Redesigning an antibody Fv against a MoaD/ThiS family protein, round by round

The target is a MoaD/ThiS family protein from Arcanobacterium.

Target sequence: MNIKIRYFASAAAAAGITEDTYALAENSTIATLIDAITTKHASLPNGSDLVRILGFSSFLLDGRHASSETIIPAGSVSIDVLPPFAGG

Starting antibody Fv, heavy-chain and light-chain variable domains: VH: EVQLLESGGGLVQPGGSLRLSCAASGFTFSDSIMSWVRQAPGKGLEWVSAIESILDSTYYADSVKGRFTISRDNSKNTLYLQMNSLRAEDTAVYYCAKMNQLFSEDDFWGQGTLVTVSS VL: DIQMTQSPSSLSASVGDRVTITCRASQSILVALNWYQQKPGKAPKLLIYAADNLPSGVPSRFSGSGSGTDFTLTISSLQPEDFATYYCQQIFEVPLTFGQGTKVEIK

Folding the sequences together gives this model.
């Protein structure tokens, strides 16, 4: 299943991109997605900052709150990564 | 029980300095995002400053940038606001608050400490 | 900076009335909006978080709605203890601006 991610504020700065796409197995959770992001960014600039920011971030699944245990529905979905606030 | 207790307010002349303290208990202070919010007499709330634990970054409202410094001492569970070059318009009750993450119902504020800047 | 504009600045209402307060952001803040109640001499108290979520211990007569730029706080049946000033705050980006407040007075 294909997941479109939008990064905001400090998450976008640490990711080095504002949007990305992930392919995950069916019944994956937000926690599974976070692990996938962590793996991709492990060797990228600011990857450790992104991981820390993700730990404090809120996630919107198609505009609605999603916890780390939330199962990502099949099909095309959009996930917003909102750190606590945008740094200047 | 969560407590935030501000201190250090008082009367000071324009151009003077004060240091506010906020003693915190009842939560993991080192993992928290802490902020200062002020309210001038008879006026609304104004966000002043925040310090976050993610990257140890500090943030300021434009009205206080360069004059105020937020800091924290995790060993003492204490938040500070160093206020320099004080102006009459800085007169307010200053609240210490634990910043709410977007989907958190946490609601922790101190009682406020009054700062009066008057000649 | 994101401006938060509250309306009205003040209102008078009777016990039992439905009260509606609006908050408009100068740009989209998604759902990153909190509502606070403040009584004289007290610290603000969280009423609504993330636009429409009611904290434990807040009476169910309070509700929030909206996303993007337009947000509403509703008190379905005003009670004497609801006599206070209400503020919205965006927590999307620094500076974390408040609206100017709405003072609710009981007739």
């Amino acid at each position: 299943m294909n997941i479109k991610i939008r990064y905001f504020a400090s998450a976008a700065a640490a990711a080095g991109i504002t949007e990305d796409t992930y392919a995950l197995a069916e019944n994956s959770t937000i926690a599974t997605l976070i692990d996938a992001i962590t793996t991709k960014h492990a060797s990228l600039p600011n990857g450790s900052d992104l991981v820390r920011i993700l730990g404090f971030s809120s996630f919107l699944l198609d505009g609605r709150h999603a916890s780390s245990e939330t199962i990502i529905p099949a099909g095309s979905v959009s996930i917003d990564v909102l750190p606590p606030f945008a740094g200047g | 029980e969560v407590q935030l207790l501000e201190s250090g307010g008082g009367l000071v002349q324009p151009g003077g300095s004060l240091r506010l303290s906020c003693a915190a208990s009842g939560f993991t202070f080192s993992d928290s995002i802490m902020s200062w919010v002020r309210q001038a007499p008879g006026k609304g709330l104004e966000w002043v400053s925040a310090i976050e634990s993610i990257l140890d970054s500090t943030y300021y409202a434009d009205s206080v940038k360069g004059r105020f410094t937020i800091s924290r001492d995790n060993s003492k569970n204490t938040l500070y606001l160093q206020m320099n070059s004080l102006r009459a318009e800085d007169t307010a009750v200053y609240y210490c608050a634990k910043m709410n993450q977007l989907f958190s119902e946490d609601d922790f504020w101190g009682q406020g400490t009054l700062v009066t800047v008057s000649s | 900076d994101i401006q938060m504009t509250q309306s009205p600045s003040s209102l008078s209402a009777s016990v039992g009335d439905r009260v509606t307060i609006t908050c408009r952001a100068s740009q989209s803040i998604l759902v990153a909006l909190n509502w606070y109640q403040q009584k004289p001499g007290k610290a603000p108290k969280l009423l609504i978080y993330a636009a429409d979520n009611l904290p434990s211990g807040v009476p169910s007569r309070f509700s929030g709605s909206g996303s993007g730029t337009d947000f509403t706080l509703t008190i379905s049946s005003l009670q004497p203890e609801d006599f206070a000033t209400y503020y919205c705050q965006q927590i999307f980006e620094v500076p974390l601006t408040f609206g100017q407040g709405t003072k609710v007075e009981i007739k």

Every structure and every verdict on binding here was computed by structure prediction; none was measured in a laboratory.

Round 1. The first change was light-chain p.Phe92Trp, in the third light-chain CDR (residues are numbered sequentially along each chain). Predicted binding was stronger, so Trp92 was carried forward into the new parent. The old Phe92 packed against the target's Phe8 and shared a backbone hydrogen bond with the target's Ala86. Trp92 kept both and added packing on the target's Leu82, Ala86 and Gly87, plus a backbone hydrogen bond with Gly87. Light-chain Leu30 gave up its contacts with Phe8 and Leu82, so the tryptophan partly took over a neighbour's role. The likely reason for the gain is size: a larger aromatic ring can cover more of this mostly nonpolar patch.

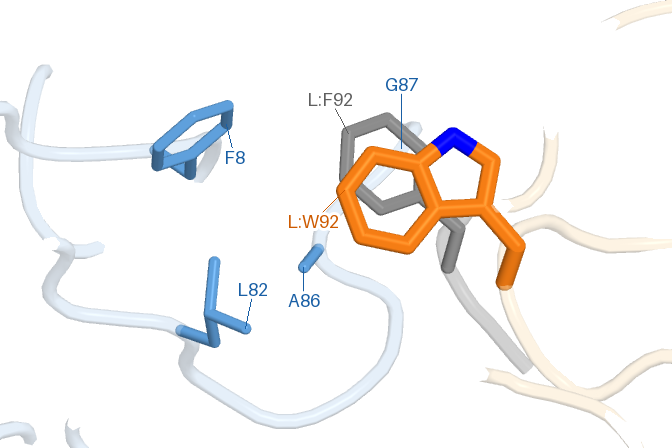
Light-chain p.Phe92Trp, with the old side chain in gray, the new one in orange and the target's Phe8, Leu82, Ala86 and Gly87 in blue. Here and below, any dashes link polar atoms that lie close in one sampled model; the discussion ignores those that don't recur across predictions.

Round 2. Next came light-chain p.Leu96Phe, at the far end of the same CDR. This variant ranked far worse than the parent, and Leu96 stayed. Both side chains packed on the target's Phe85, so the direct contact survived. What changed was the surroundings: the whole modelled pose shifted, and light-chain Val94 lost its packing on Phe85, light-chain Glu93 its contact with Gly88, and heavy-chain Ile54 its contact with Ile53. Phenylalanine is bulkier than leucine, and the extra volume may have been hard to fit without disturbing those neighbours.

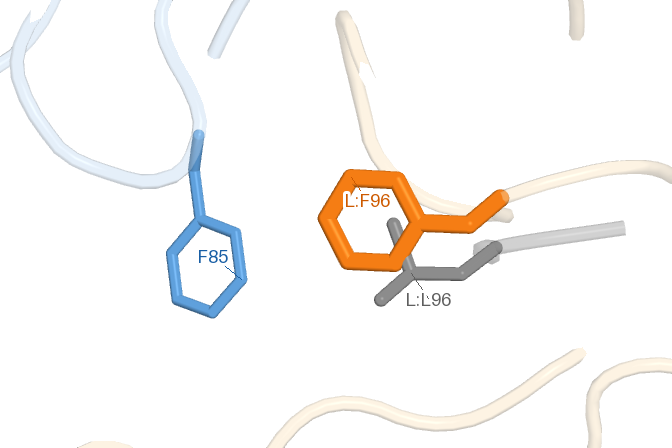
Light-chain p.Leu96Phe beside the target's Phe85.

Round 3. Two changes were made together, heavy-chain p.Ser53Asn / light-chain p.Asn53Gln, each in the second CDR of its chain. The pair was more likely to bind, by the model, and both changes entered the parent. Neither new side chain explains this clearly. Heavy-chain Ser53 had only grazed the target's Phe56, and Asn53 touched Phe56 and Arg52 just as lightly. On the light chain, neither Asn53 nor Gln53 held a steady contact. The one clear gain was nearby, where heavy-chain Asp31 came to pack on Phe56. Since the changes arrived together, neither can be given the credit.

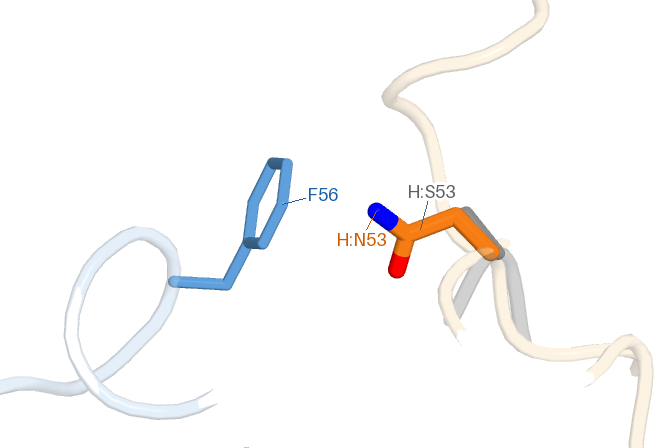
Heavy-chain p.Ser53Asn near the target's Phe56.

Round 4. This round paired heavy-chain p.Asn53Arg / p.Phe103Ser, the first in the second CDR and the second in the third. The modelled interaction got much weaker, and the parent was kept. Arg53 did pack on the target's Phe56, more firmly than Asn53 had. Phe103, however, had packed on the target's Ser58, Leu60 and His65, and Ser103 reached only Ser58, with hydrogen bonds from both its backbone and its side chain. A new salt bridge between light-chain Asp52 and the target's Arg64 did not rescue the design. Losing a large nonpolar side chain beside Leu60 is a plausible cause, though the arginine may have contributed.

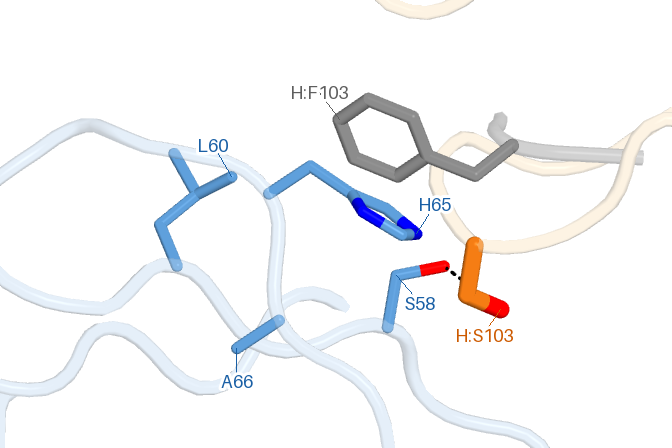
Heavy-chain p.Phe103Ser, shown with the target's Ser58, Leu60, His65 and Ala66.

Round 5. Heavy-chain p.Gln101Val, in the third CDR, was combined with light-chain p.Trp92Phe, which restored the starting residue at that position. Predicted binding was sharply reduced, and neither change was kept. Gln101 had packed on the target's Phe56, while Val101 packed on Pro84 instead. Phe92 held on to Phe8 and the backbone hydrogen bond with Ala86, but lost the tryptophan's contacts with Leu82 and Gly87. Light-chain Leu30 regained packing on Leu60 and Leu82, which evidently was not enough in the model. The smaller ring at position 92 probably accounts for part of the drop; the share due to valine cannot be separated.

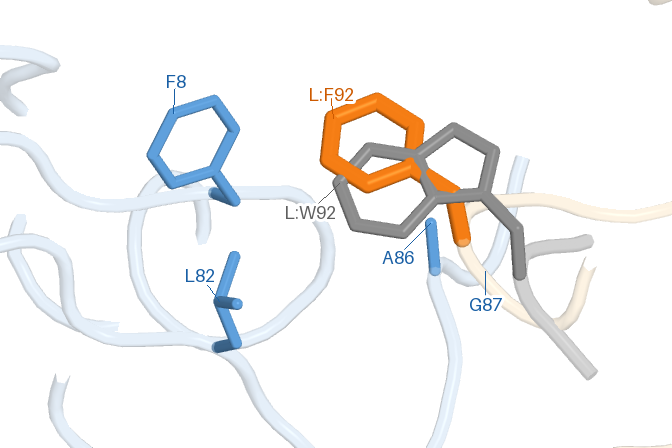
Light-chain p.Trp92Phe, with the target's Phe8, Leu82, Ala86 and Gly87.

Round 6. A single change followed, heavy-chain p.Asn100Asp, in the third CDR. The variant ranked better, and Asp100 joined the parent. The residue itself did little at the interface: Asn100 had no steady contact, and Asp100 merely brushed the target's Phe56. The differences lay around it. Heavy-chain Glu52 now packed on Phe85, Asn53 on Phe56 and Leu102 on Leu82, while Met99 let go of Phe85. The swap trades a neutral side chain for a negatively charged one of similar size, but the contacts do not show why that should help.

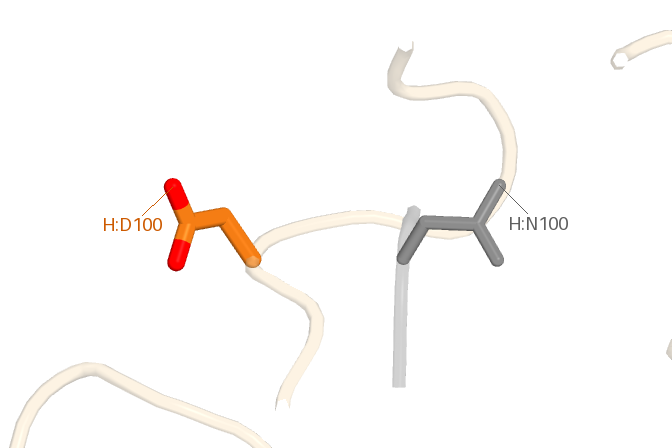
Heavy-chain p.Asn100Asp, with the old binder laid onto the new pose and no target residue close enough to be drawn.

Round 7. Light-chain p.Tyr49Lys / p.Trp92Phe joined a framework change to another return to phenylalanine at position 92. Predicted binding was weaker, and the parent stood. Tyr49 had only skimmed the target's His65, and Lys49 had no steady contact. Phe92 preserved the backbone hydrogen bonds with Ala86 and Gly87 and still packed on both, but no longer reached Phe8 or Leu82. Light-chain Leu30 picked up those two residues, while heavy-chain Leu102 and Phe103 both lost Leu82. The reduced reach of the smaller ring again offers a reasonable partial explanation, with the lysine's effect unresolved.

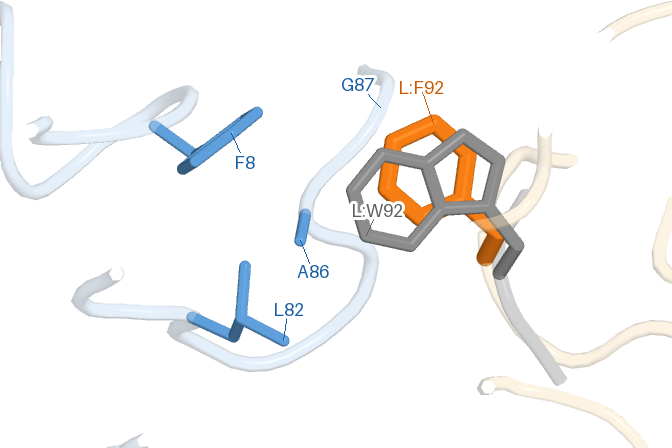
Light-chain p.Trp92Phe, in the design that also carries p.Tyr49Lys, with the target's Phe8, Leu82, Ala86 and Gly87.

Round 8. Light-chain p.Val94Leu, in the third CDR, was tried alone. It came out less likely to bind, by the model, so Val94 remained. Leu94 reproduced the valine's own contacts, packing on the target's Phe85 and sharing a backbone hydrogen bond with Gly88. The losses were elsewhere: heavy-chain Glu52 left Phe85, the salt bridge from light-chain Asp52 to the target's Arg64 disappeared, and so did the hydrogen bond from the backbone of light-chain Gly66 to Arg64. Leucine is slightly larger than valine, and that small increase may have been enough to unsettle the fit.

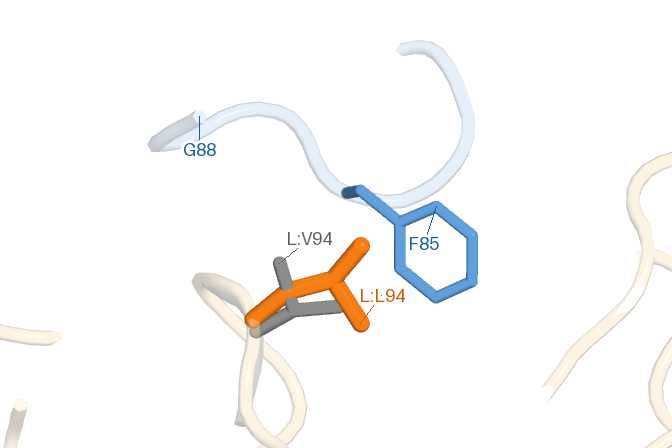
Light-chain p.Val94Leu, with the target's Phe85 and Gly88.

Round 9. Light-chain p.Val31Ser / p.Trp92Asp changed the first and third CDRs together. Predicted binding was far weaker, and both changes were dropped. In the parent, Val31 packed on the target's Leu60, and Trp92 covered Phe8, Leu82, Ala86 and Gly87. The model could not place the new version reliably against the target, so there are no trustworthy new contacts to compare. Putting a polar serine and a charged aspartate where nonpolar side chains had met a nonpolar surface is a likely cause, but the two effects cannot be told apart.

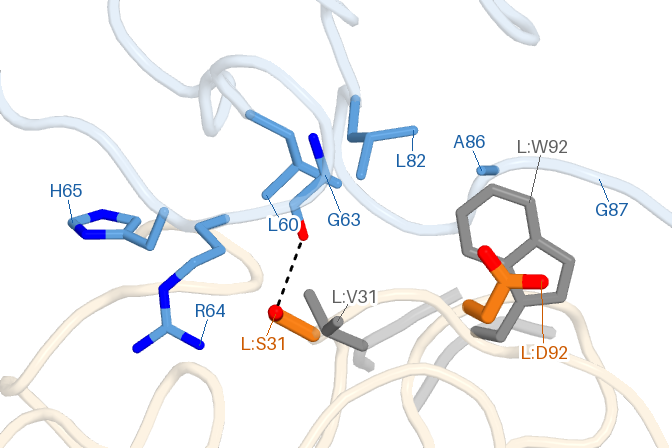
Light-chain p.Trp92Asp and p.Val31Ser, with the target's Leu60, Gly63, Arg64, His65, Leu82, Ala86 and Gly87.

Round 10. Heavy-chain p.Phe103Thr was combined with light-chain p.Val94Leu, the change already tried alone. The double variant ranked worse than the parent, which was retained. Phe103 had packed on the target's Ser58, Leu60, His65 and Leu82; Thr103 kept only the backbone hydrogen bond to Ser58. Heavy-chain Leu102 gained contacts with Ser58 and His65, while Leu94 still packed on Phe85 but lost its backbone hydrogen bond with Gly88. Threonine is too small to replace the phenylalanine's packing, which probably hurt, although Val94Leu had already lowered the ranking by itself.

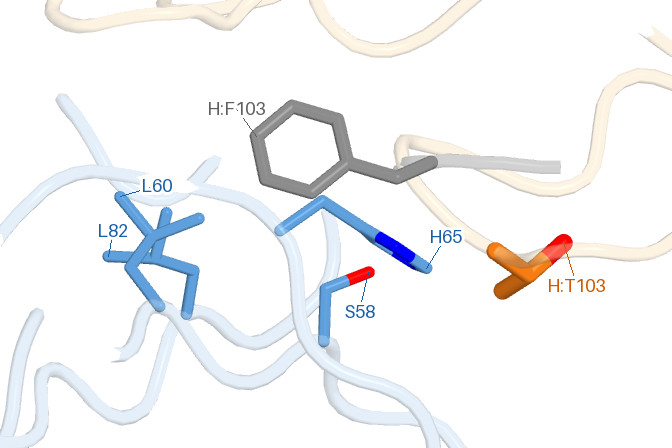
Heavy-chain p.Phe103Thr, with the target's Ser58, Leu60, His65 and Leu82.

Round 11. Heavy-chain p.Asp100Ser returned to the position changed in round 6. The modelled interaction got weaker, and Asp100 stayed. Ser100 had no steady contact, where Asp100 had only a faint one with the target's Phe56. Around it, heavy-chain Glu52 lost Phe85, Leu102 lost Leu82, and Phe103 lost its backbone hydrogen bond to Ser58, while Met99 regained Phe85. The effect appears to be indirect, and the contacts do not reveal its origin.

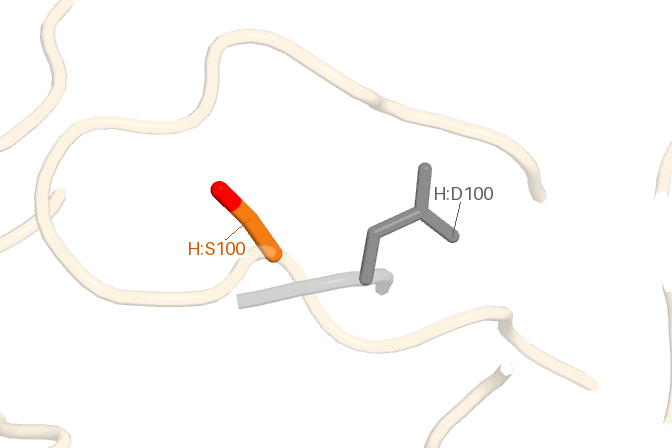
Heavy-chain p.Asp100Ser, with the old binder laid onto the new pose and no target residue close enough to be drawn.

Round 12. Heavy-chain p.Asp100Glu kept the negative charge at that position and lengthened the side chain. Predicted binding fell a long way, and the parent was unchanged. Glu100 made no steady contact with the target. Heavy-chain Glu52 lost its packing on Phe85, and Leu102 and Phe103 both came away from Leu82. Charge alone therefore cannot account for the preference for aspartate; the longer side chain may be harder to accommodate here.

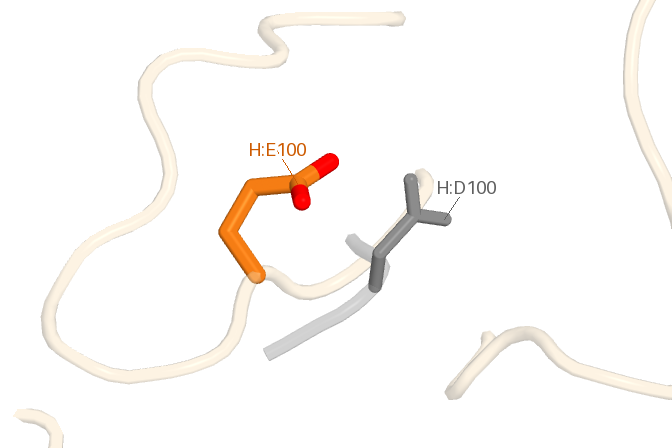
Heavy-chain p.Asp100Glu, with the old binder laid onto the new pose and no target residue close enough to be drawn.

Round 13. Heavy-chain p.Gln101His / light-chain p.Leu96Pro altered the third CDR of both chains. Predicted binding was reduced, and neither change was adopted. His101 actually looked more engaged than Gln101: it packed on the target's Phe56 and its side chain hydrogen-bonded to that residue's backbone, where glutamine had made only light touches. Pro96, by contrast, scarcely met Phe85, on which Leu96 had packed, and heavy-chain Glu52 lost Phe85 too. The weakened nonpolar contact at Phe85 is the more visible cost, but the pairing leaves the cause open.

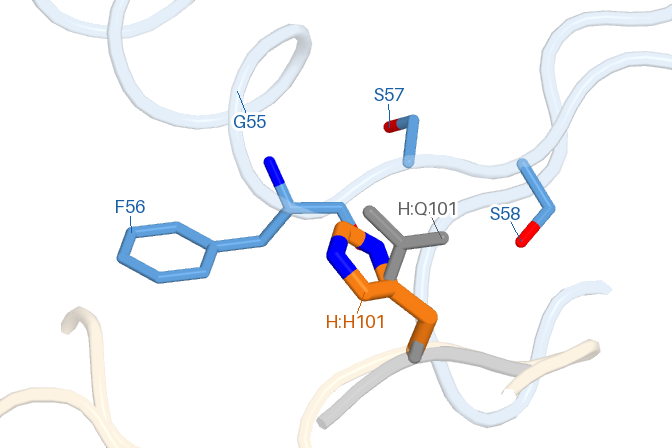
Heavy-chain p.Gln101His, with the target's Gly55, Phe56, Ser57 and Ser58.

Round 14. Heavy-chain p.Leu102Ile / light-chain p.Glu93Arg also touched both third CDRs. The design ranked better, and both changes became part of the parent. Leu102 had packed on the target's Leu82; Ile102 did so as well and added Ser58. Glu93 had packed on Gly87 and Gly88, and Arg93 kept those contacts while its side chain gained a hydrogen bond to the backbone of Gly87. Light-chain Val94 lost its backbone hydrogen bond with Gly88. The arginine's added hydrogen bond may have helped, but the two contributions remain tangled.

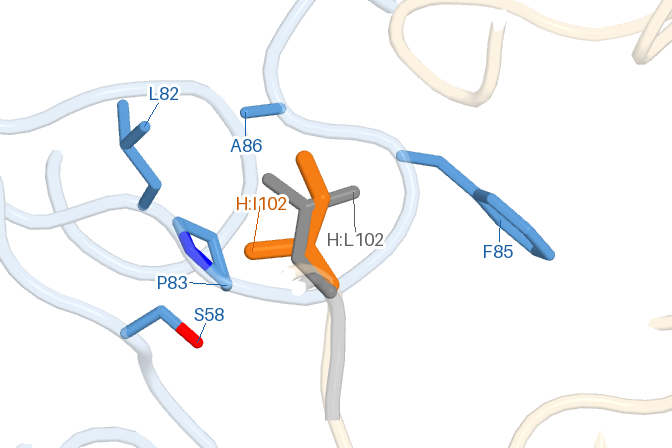
Heavy-chain p.Leu102Ile, with the target's Ser58, Leu82, Pro83, Phe85 and Ala86.

Round 15. Heavy-chain p.Gln101Tyr was tested alone. Predicted binding was weaker, and Gln101 was kept. In the parent, Gln101 hydrogen-bonded to the target's Ser58. Tyr101 packed on Phe56 instead and lost that hydrogen bond. Extra aromatic contact evidently did not compensate in the model, perhaps because the polar partner at Ser58 was left unsatisfied.

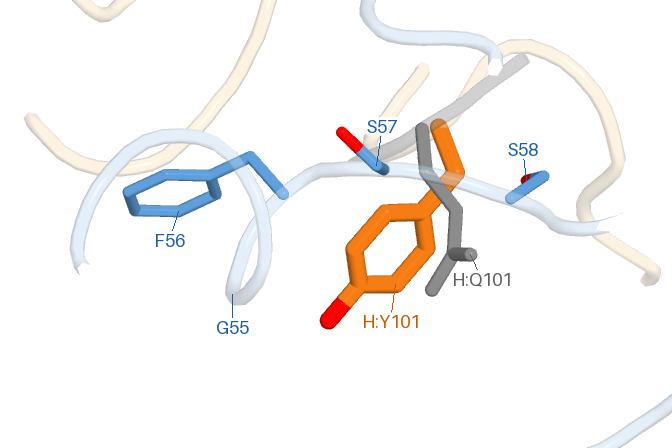
Heavy-chain p.Gln101Tyr, with the target's Gly55, Phe56, Ser57 and Ser58.

The best design overall was the parent from round 14. It carries heavy-chain p.Ser53Asn / p.Asn100Asp / p.Leu102Ile and light-chain p.Asn53Gln / p.Phe92Trp / p.Glu93Arg, and it ranked far better than the start, with a confidently predicted interface.

Final design, heavy-chain and light-chain variable domains: VH: EVQLLESGGGLVQPGGSLRLSCAASGFTFSDSIMSWVRQAPGKGLEWVSAIENILDSTYYADSVKGRFTISRDNSKNTLYLQMNSLRAEDTAVYYCAKMDQIFSEDDFWGQGTLVTVSS VL: DIQMTQSPSSLSASVGDRVTITCRASQSILVALNWYQQKPGKAPKLLIYAADQLPSGVPSRFSGSGSGTDFTLTISSLQPEDFATYYCQQIWRVPLTFGQGTKVEIK

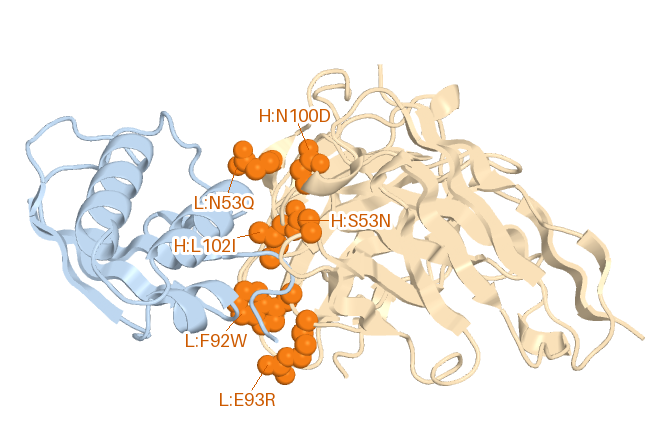
The whole final complex, with the target in pale blue, the binder in pale orange and the side chains that differ from the start as orange spheres.

What this target wants from a binder, as far as the predictions favor anything, is broad nonpolar cover with close-fitting side chains at its edges. Light-chain position 92 is the clearest case: tryptophan, spanning the target's Phe8, Leu82, Ala86 and Gly87, beat phenylalanine on its own, and both returns to phenylalanine ranked worse, though each had a companion change. Aspartate there is best avoided, with the caution that it was tried only alongside Val31Ser.

Near the target's Phe85, the predictions favor light-chain Val94 and Leu96. Slightly larger side chains at either position ranked worse when tried alone, and proline at 96 did so in a pair. On the heavy chain, a large aromatic at position 103 seems to suit Ser58, Leu60, His65 and Leu82, since serine and threonine both lost most of that packing, but neither was tested by itself.

Heavy-chain position 100 favors aspartate over asparagine, serine and glutamate, each compared singly, even though it hardly touches the target. At 101, glutamine is preferred to tyrosine, and valine and histidine fared no better in pairs. Ile102 with light-chain Arg93, and heavy-chain Asn53 with light-chain Gln53, are supported only as pairs. The broader caution is that a new contact is not a gain in itself: several variants added one and still ranked worse.